Our target was the small subunit of exodeoxyribonuclease VII from Gammaproteobacteria.

Target sequence: MTAKKISPPAPDATDDPVSRFEASLTELEAIVARMERGDLPLEESLSLFERGMGLTKVCRTSLETAELRVRNLLDADPVIDTGAPPAGR

Starting minibinder: MSEEEREEKKERIISIIDKFEEFLEREEISKEDLEELLREIKEVVEGSSPEAIEYYRKAEEFLEEGFGDEVLVLLYAELAILYVVKDLQ

The two are predicted to dock like this:
């Protein structure tokens, strides 16, 4: 019995960038739906807008992370700067 | 779609997200700013998922109606871009 895959314990427990992106997208959709209904006072609408800005930053970071990984594989090797490869056998 | 076209689309998307985040930090966002943003988004939603196109259309509709809740327009525009990003992954 090796199926001891326990669900993530926290809302952002997944380390997978794709999962974080999809969770952020889902949360943003919920926020926008609430704002569209117009059921919220101005103070809560502003608070949800600020949360939306936070989710936008997370989503942007996810896209940048994918872009940076391609660049690192093709262009630069951060290890070259400090830990010279021949030293660490 | 060629690898060159895919890379150009990714660069356009990152530029749009950068501009979108810049708008979120401003206290003033004109309707001209939003129209320009939506024009750029329109170019990347072509051939993308139905959700991206639907959210783009919602953003355009709210902007044209002049019920100027710039936050809603921005959030729908962001949703459109996020679905474009999802389609690329």
């Amino acid at each position: 019995m090796t199926a001891k895959k326990i669900s993530p314990p926290a809302p952002d427990a997944t380390d997978d960038p794709v999962s974080r992106f999809e969770a952020s997208l889902t949360e943003l959709e919920a926020i926008v739906a609430r704002m569209e209904r117009g059921d919220l006072p101005l103070e809560e609408s502003l608070s949800l807008f600020e949360r939306g800005m936070g989710l936008t930053k997370v989503c942007r970071t996810s896209l940048e992370t994918a872009e940076l990984r391609v660049r690192n594989l093709l262009d630069a090797d951060p290890v070259i700067d400090t830990g010279a490869p021949p030293a660490g056998r | 779609m060629s690898e060159e076209e895919r890379e150009e689309k990714k660069e356009r998307i990152i530029s749009i997200i950068d501009k979108f985040e810049e708008f979120l930090e401003r206290e003033e966002i004109s309707k001209e700013d939003l129209e320009e943003l939506l024009r750029e988004i329109k170019e990347v939603v072509e051939g993308s998922s139905p959700e991206a196109i639907e959210y783009y259309r919602k953003a355009e509709e709210f902007l044209e109606e002049g019920f100027g809740d710039e936050v809603l327009v921005l959030l729908y525009a962001e949703l459109a871009i996020l679905y474009v990003v999802k389609d690329l992954q």

Every structure and every effect described here came from computational prediction, and none was checked by experiment.

## Mutant 1: Glu7Gln/Leu79Phe

Our first mutant, Glu7Gln/Leu79Phe, was predicted to weaken binding relative to the starting design, which served as our initial reference. Glu7, in the binder's first helix, had made no lasting contact with the target. Leu79, in its fourth helix, had rested against the target's Leu28, Glu29 and Val32. The mutant could not be placed reliably on the target, so we had no new contacts to read. A rigid aromatic ring may have fitted poorly where leucine sat, although the edits were not tested separately.

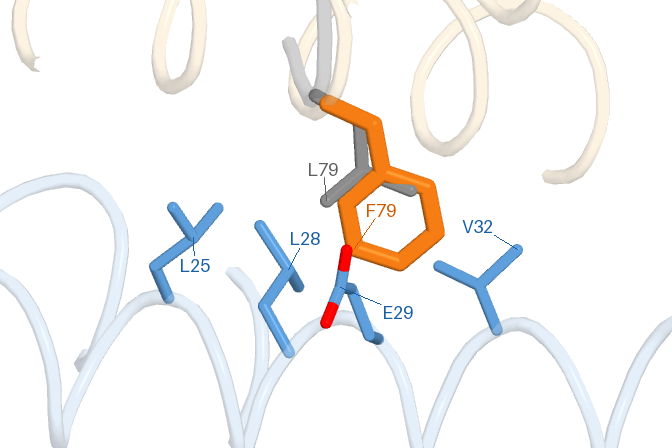
Leu79Phe overlaid on the reference pose near Leu25, Leu28, Glu29 and Val32, with the old side chain in gray, the new one in orange and target residues in blue. Here and below, any dashes link polar atoms that lie close in one sampled model; some don't hold up in repeat predictions, and the text doesn't count them.

## Mutant 2: Glu21Asp

With Glu21Asp, predicted binding was essentially unchanged. Glu21, in the binder's first helix, had formed a salt bridge with the target's Arg60, and the shorter aspartate still reached it. Elsewhere, binder Lys58 picked up a salt bridge to target Glu36. Position 21 seemed to tolerate a shorter side chain when the charge was preserved. We kept the starting design.

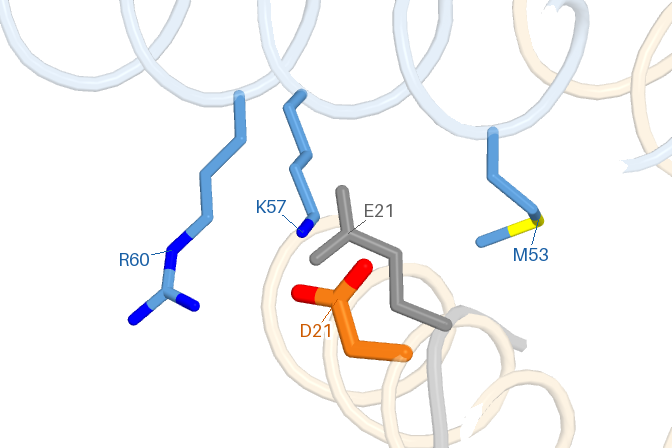
Glu21Asp beside target Met53, Lys57 and Arg60, with the old binder overlaid on the new pose.

## Mutant 3: Phe62Tyr

Phe62Tyr made no appreciable difference to predicted binding. In the binder's third helix, Phe62 had leaned on the target's Glu36. Tyrosine kept that contact and added a hydrogen bond to the same residue. Such a bond competes with water, which may be why it brought no net benefit, and the edit was not retained.

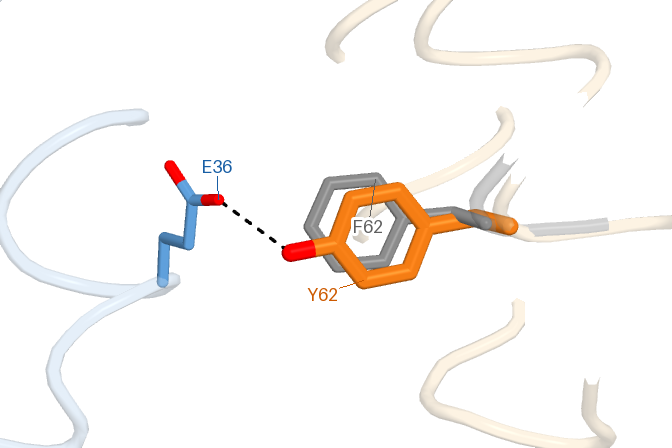
Phe62Tyr next to target Glu36.

## Mutant 4: Val71Thr/Gln89His

Next came Val71Thr/Gln89His, which left predicted binding about where it was. Threonine is close to valine in shape, and at position 71 of the fourth helix it preserved the contact with target Met35. At the binder's C-terminus, Gln89 had only grazed target Val18, and histidine brushed Leu68 and Arg71 of the target instead. Trading one glancing contact for another apparently mattered little, and the reference stood.

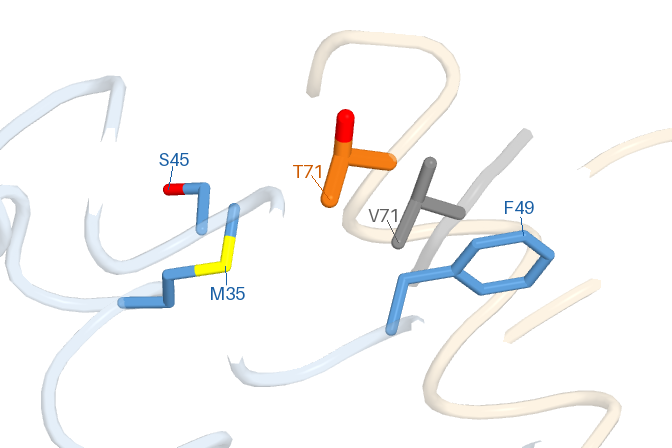
Val71Thr with target Met35, Ser45 and Phe49.

## Mutant 5: Leu75Phe/Glu78Asn/Leu82Val

For Leu75Phe/Glu78Asn/Leu82Val, all in the binder's fourth helix, predicted binding was again much the same. Leu75 had touched the target's Val32 and Met35, and the larger phenylalanine also reached Leu28, Ile31 and Phe49. Glu78 had lain against target Thr56, and asparagine made a hydrogen bond to it.

Meanwhile, shrinking Leu82 to valine kept target Leu25 within reach but gave up Phe21, and binder Tyr83 stopped packing against target Glu29. Gains and losses may have cancelled, though we could not separate them. None of these edits was carried forward from this mutant.

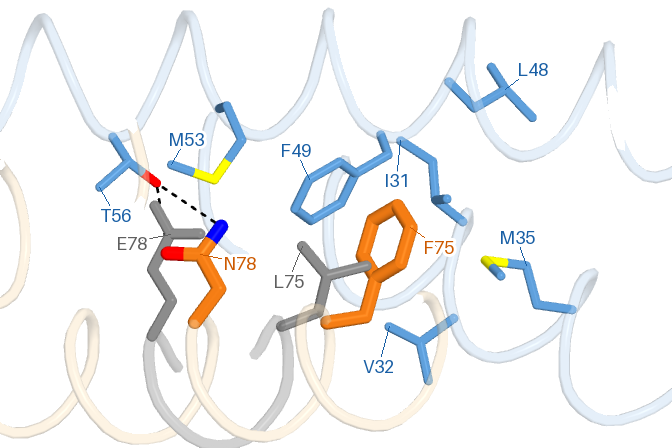
Leu75Phe and Glu78Asn among target Ile31, Val32, Met35, Leu48, Phe49, Met53 and Thr56.

## Mutant 6: Leu79Arg

Leu79Arg was predicted to weaken binding severely. The leucine's contacts with target Leu28, Glu29 and Val32 gave way to a complex with no dependable arrangement, and this time a single edit was responsible. Arginine might have looked like a partner for the target's Glu29, but the likely cost was pushing a charged group against the hydrophobic Leu28 and Val32. Leucine stayed.

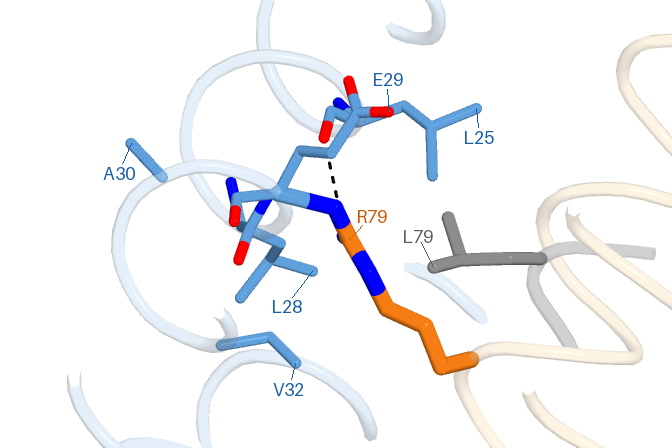
Leu79Arg with target Leu25, Leu28, Glu29, Ala30 and Val32.

## Mutant 7: Leu82Ile

Leu82Ile was predicted to strengthen binding. Leucine at this position in the fourth helix had contacted the target's Phe21 and Leu25. Isoleucine held both and extended to Leu55, Thr56 and Cys59. The salt bridge from binder Lys58 to target Glu36 also appeared, but we had seen that in mutant 2 without any benefit.

The more plausible explanation was shape. Isoleucine is the same size as leucine but branches closer to the backbone, which seemed to suit this hollow between the target's helices. Valine branches the same way but is smaller, and it had reached less of the site. This mutant became the reference.

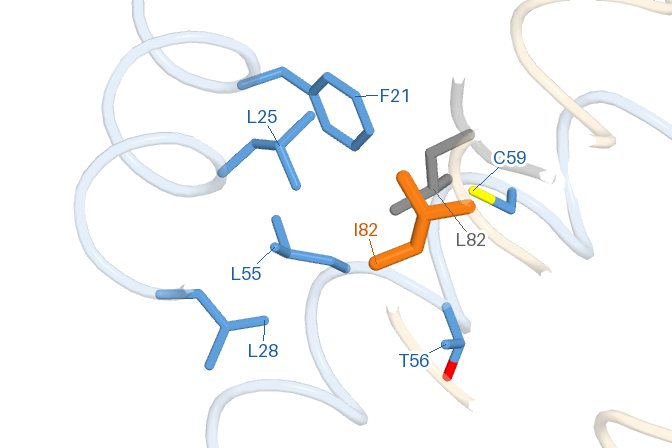
Leu82Ile surrounded by target Phe21, Leu25, Leu28, Leu55, Thr56 and Cys59.

## Mutant 8: Leu24Ile/Leu74Ile

Predicted binding hardly moved with Leu24Ile/Leu74Ile. In the binder's first helix, position 24 kept target Phe49 and exchanged Glu50 for Met53, while position 74 in the fourth helix stayed on Phe49. Binder Val71 lost touch with target Ser45, and binder Glu78 with target Phe49. Either isomer seemed able to cover this hydrophobic patch, so the advantage of isoleucine at position 82 was evidently local. Both leucines remained.

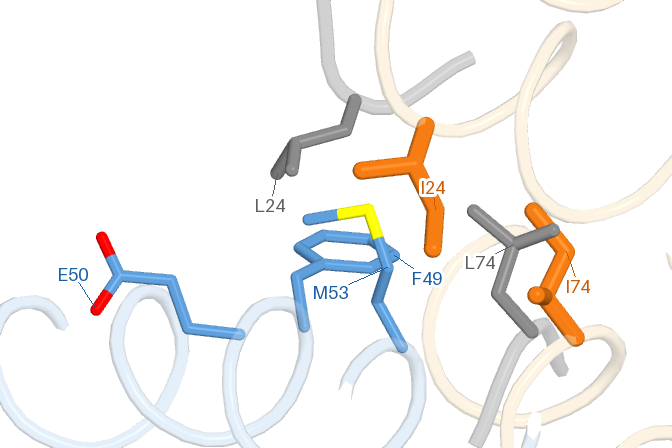
Leu24Ile and Leu74Ile beside target Phe49, Glu50 and Met53.

## Mutant 9: Val85Lys/Lys86Arg

With Val85Lys/Lys86Arg, near the end of the fourth helix, predicted binding was greatly improved. Val85 had packed against the target's Cys59 and Leu63. Lysine kept Leu63 and formed a salt bridge with Glu64. Lys86 had touched target Phe21 and paired with Glu22, whereas arginine gave up that pairing and lay against Phe21 and Leu63. Both new side chains have long hydrocarbon stems that can cover a hydrophobic surface while leaving the charged tip exposed.

The binder also shifted on the target. Its Lys10 left target Leu63 and paired with Glu67, though it came close to the similarly charged Arg71. Binder Leu24 gained target Met53, while binder Ile13 and Ile17 lost target Leu63 and Thr56, respectively. With so much moving, neither edit nor any one contact could take the credit. Both edits entered the reference.

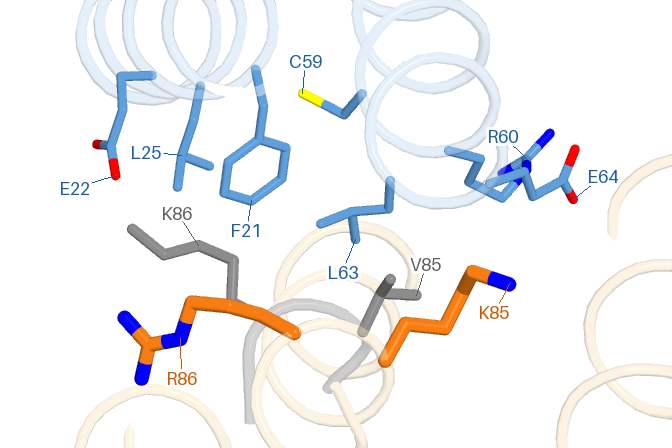
Val85Lys and Lys86Arg with target Phe21, Glu22, Leu25, Cys59, Arg60, Leu63 and Glu64.

## Mutant 10: Glu21Met

Glu21Met reduced predicted binding. In the current reference, binder Glu21 formed salt bridges with the target's Lys57 and Arg60, and the uncharged methionine merely skimmed Arg60. Elsewhere, binder Leu75 lost target Met53, binder Gln89 gained target Glu67, and binder Lys10 moved away from target Arg71. Since aspartate had been tolerated at position 21, the negative charge was probably what this basic patch needed. We kept the glutamate.

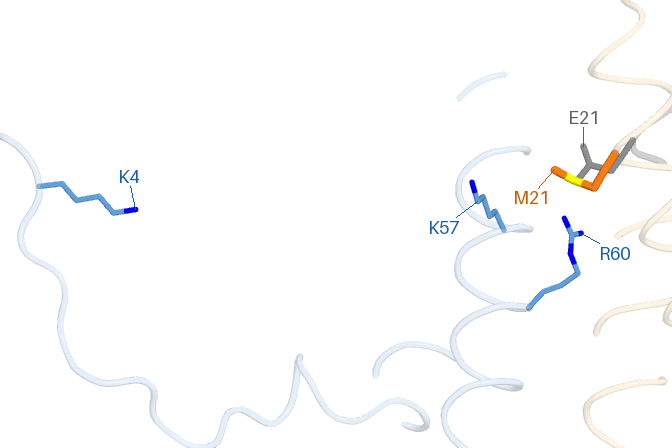
Glu21Met with target Lys4, Lys57 and Arg60.

## Mutant 11: Leu79Met/Arg86Lys

For Leu79Met/Arg86Lys, predicted binding fell sharply. Leu79 had been seated on the target's Leu28 and Val32, and Arg86 on its Phe21 and Leu63, but the mutant yielded no trustworthy pose. Methionine is hydrophobic, yet it is unbranched and more flexible than leucine, so it may have filled the site poorly. The return to lysine also undid part of mutant 9, and either edit could have contributed. Both were discarded.

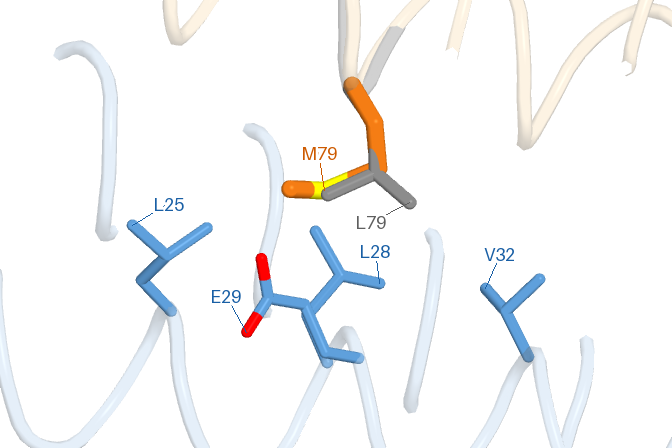
Leu79Met overlaid on the reference pose near target Leu25, Leu28, Glu29 and Val32.

## Mutant 12: Phe62Tyr/Leu79Gln

Phe62Tyr/Leu79Gln was predicted to weaken binding substantially. In the reference, Phe62 lay against target Glu36 and Leu79 against target Leu28 and Val32. The mutant had no well-defined position on the target. Tyrosine at position 62 had been harmless alone in the starting design, so suspicion fell on glutamine, whose polar amide would be a poor match for those hydrophobic neighbors. Aromatic, charged, flexible and polar replacements had now all accompanied a loss of the pose, suggesting that position 79 required leucine's shape as well as its hydrophobicity. The reference was retained.

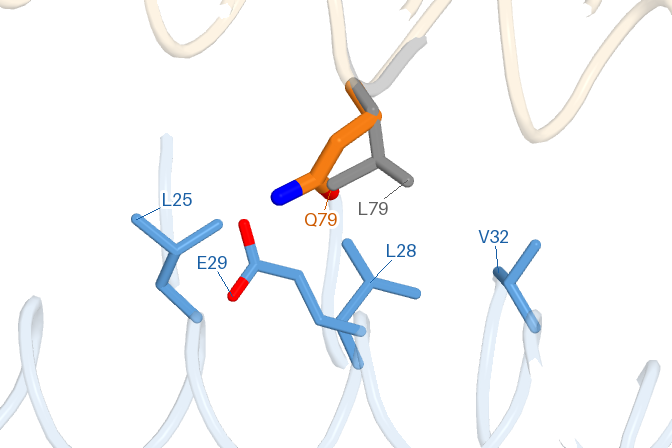
Leu79Gln overlaid on the reference pose beside target Leu25, Leu28, Glu29 and Val32.

## Mutant 13: Leu72Trp/Tyr76His

Predicted binding was reduced by Leu72Trp/Tyr76His, both in the fourth helix. Tryptophan touched the target's Met35 and Glu36, as leucine had. Histidine preserved the tyrosine's contact with target Val32 and its hydrogen bond to Glu36, and also packed against that glutamate. These contacts did not explain the decline, and we set the mutant aside.

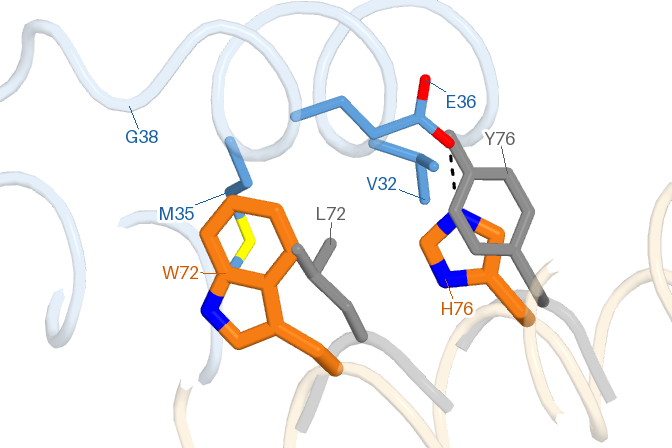
Leu72Trp and Tyr76His with target Val32, Met35, Glu36 and Gly38.

## Mutant 14: Tyr76His

On its own, Tyr76His left predicted binding effectively unchanged. Histidine again took over the tyrosine's packing on target Val32 and hydrogen bond to Glu36, while also resting against Glu36. Binder Gln89 came into contact with target Glu67. Either ring, each able to donate a hydrogen bond, seemed adequate here. That pointed to Trp72 as the likely problem in the previous mutant, perhaps through its bulk. Tyrosine stayed in the reference.

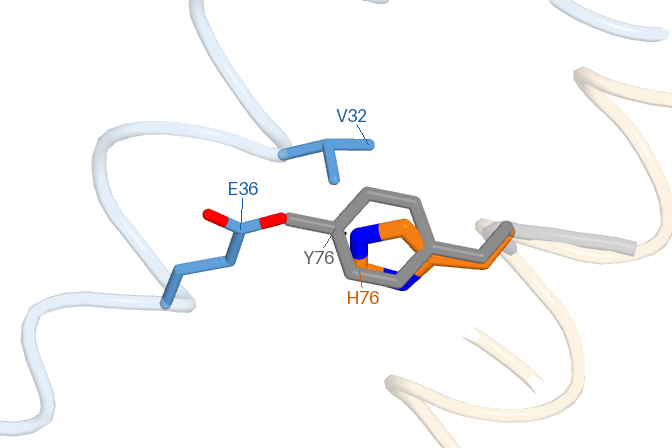
Tyr76His next to target Val32 and Glu36.

## Mutant 15: Val71Asn/Glu78Asn

Val71Asn/Glu78Asn was predicted to strengthen binding. In the fourth helix, Asn71 touched target Phe49 just as valine had. Asn78 kept the glutamate's contact with target Thr56 but gave up its salt bridge to Arg60. Binder Leu72 gained target Val32, binder Lys10 drew away from the like charge of target Arg71, and binder Lys85 lost its salt bridge to target Glu64.

The contacts offered no clear reason for the gain. A neutral amide may be easier than a carboxylate to bury beside target Thr56, but Asn78 had also been part of mutant 5, which showed no benefit, and it was never tested alone. Both edits were carried forward.

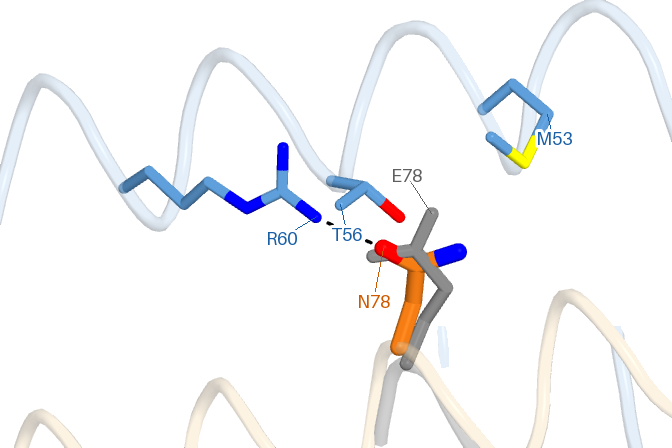
Glu78Asn with target Met53, Thr56 and Arg60.

## Mutant 16: Glu54Gly/Asp69Ser/Gln89Leu

With Glu54Gly/Asp69Ser/Gln89Leu, predicted binding was improved. Position 54, in the third helix, had no persistent target contact before or after. Asp69, in the fourth, had only brushed target Met35, and serine made no stable contact. At the C-terminus, Gln89 had lain against target Glu67, and leucine kept that contact while adding Leu63.

Covering this hydrophobic residue was a plausible source of the gain. However, removing acidic side chains could also have eased repulsion from a target rich in glutamates, so the credit remained shared. This mutant became the reference.

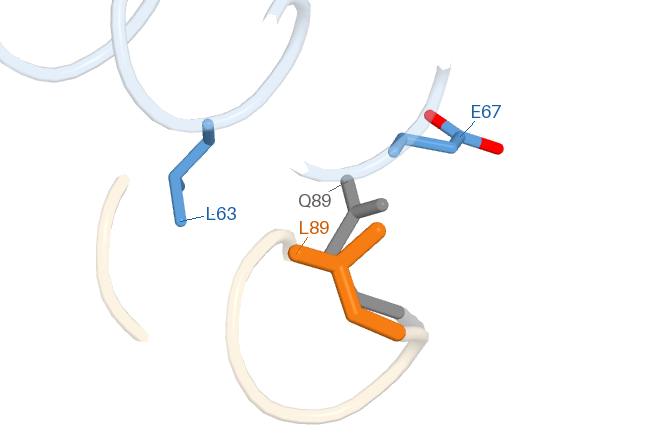
Gln89Leu beside target Leu63 and Glu67.

## Mutant 17: Leu72Met

Leu72Met had little effect on predicted binding. Leucine had contacted the target's Val32, Met35 and Glu36, and methionine kept Met35 and Glu36 but lost Val32. Binder Lys85 regained its salt bridge to target Glu64, with no overall benefit. Position 72 seemed to accept a flexible hydrophobic side chain of similar size more readily than tryptophan. We kept the leucine.

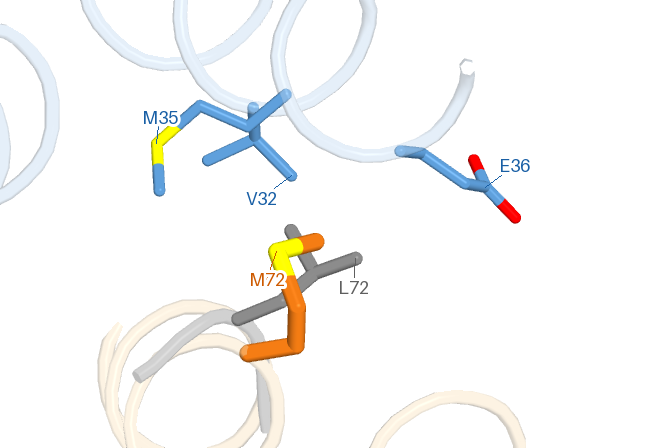
Leu72Met with target Val32, Met35 and Glu36.

## The final design

The best design overall was mutant 16, which carried Glu54Gly/Asp69Ser/Val71Asn/Glu78Asn/Leu82Ile/Val85Lys/Lys86Arg/Gln89Leu. Its interface was modelled with confidence, and its predicted binding was greatly improved over the start.

Final sequence: MSEEEREEKKERIISIIDKFEEFLEREEISKEDLEELLREIKEVVEGSSPEAIGYYRKAEEFLEEGFGSENLVLLYANLAIIYVKRDLL

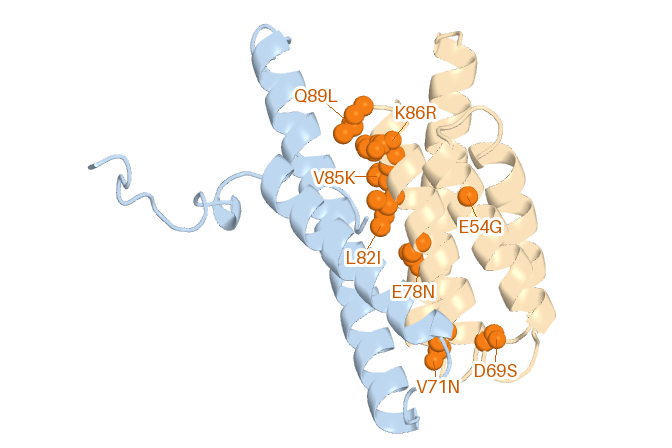
The final complex, with the target in pale blue, the binder in pale orange and the side chains that differ from the start as orange spheres.

## What the predictions favored

The predictions favored a binder that laid its fourth helix along the target's hydrophobic helical face. Binder Leu79, against target Leu28 and Val32, was the least forgiving position examined. Isoleucine was preferred at position 82, where it finally contacted target Phe21, Thr56 and Cys59. Medium-sized hydrophobic side chains at binder positions 24, 72, 74 and 75 covered the target's Val32, Met35, Phe49 and Met53.

Around that core, the models favored an acid at binder position 21, facing target Arg60, and accepted tyrosine or histidine at position 76 to hydrogen-bond with target Glu36. Binder Tyr55 and Tyr83 bonded to target Glu29, although neither was varied. Other preferences emerged only in combination: Lys85 with Arg86, near target Arg60 and Phe21; Asn71 with Asn78, against target Phe49 and Thr56; and Leu89, on target Leu63, with the removal of acids at binder positions 54 and 69.

The predictions argued against replacing Leu79, especially with a charged or polar residue, against removing the charge at position 21, and probably against a bulky ring at position 72. An extra hydrogen bond or salt bridge was no guarantee of stronger predicted binding, whereas a better-fitting hydrophobic side chain gave the clearest gain traceable to a single edit.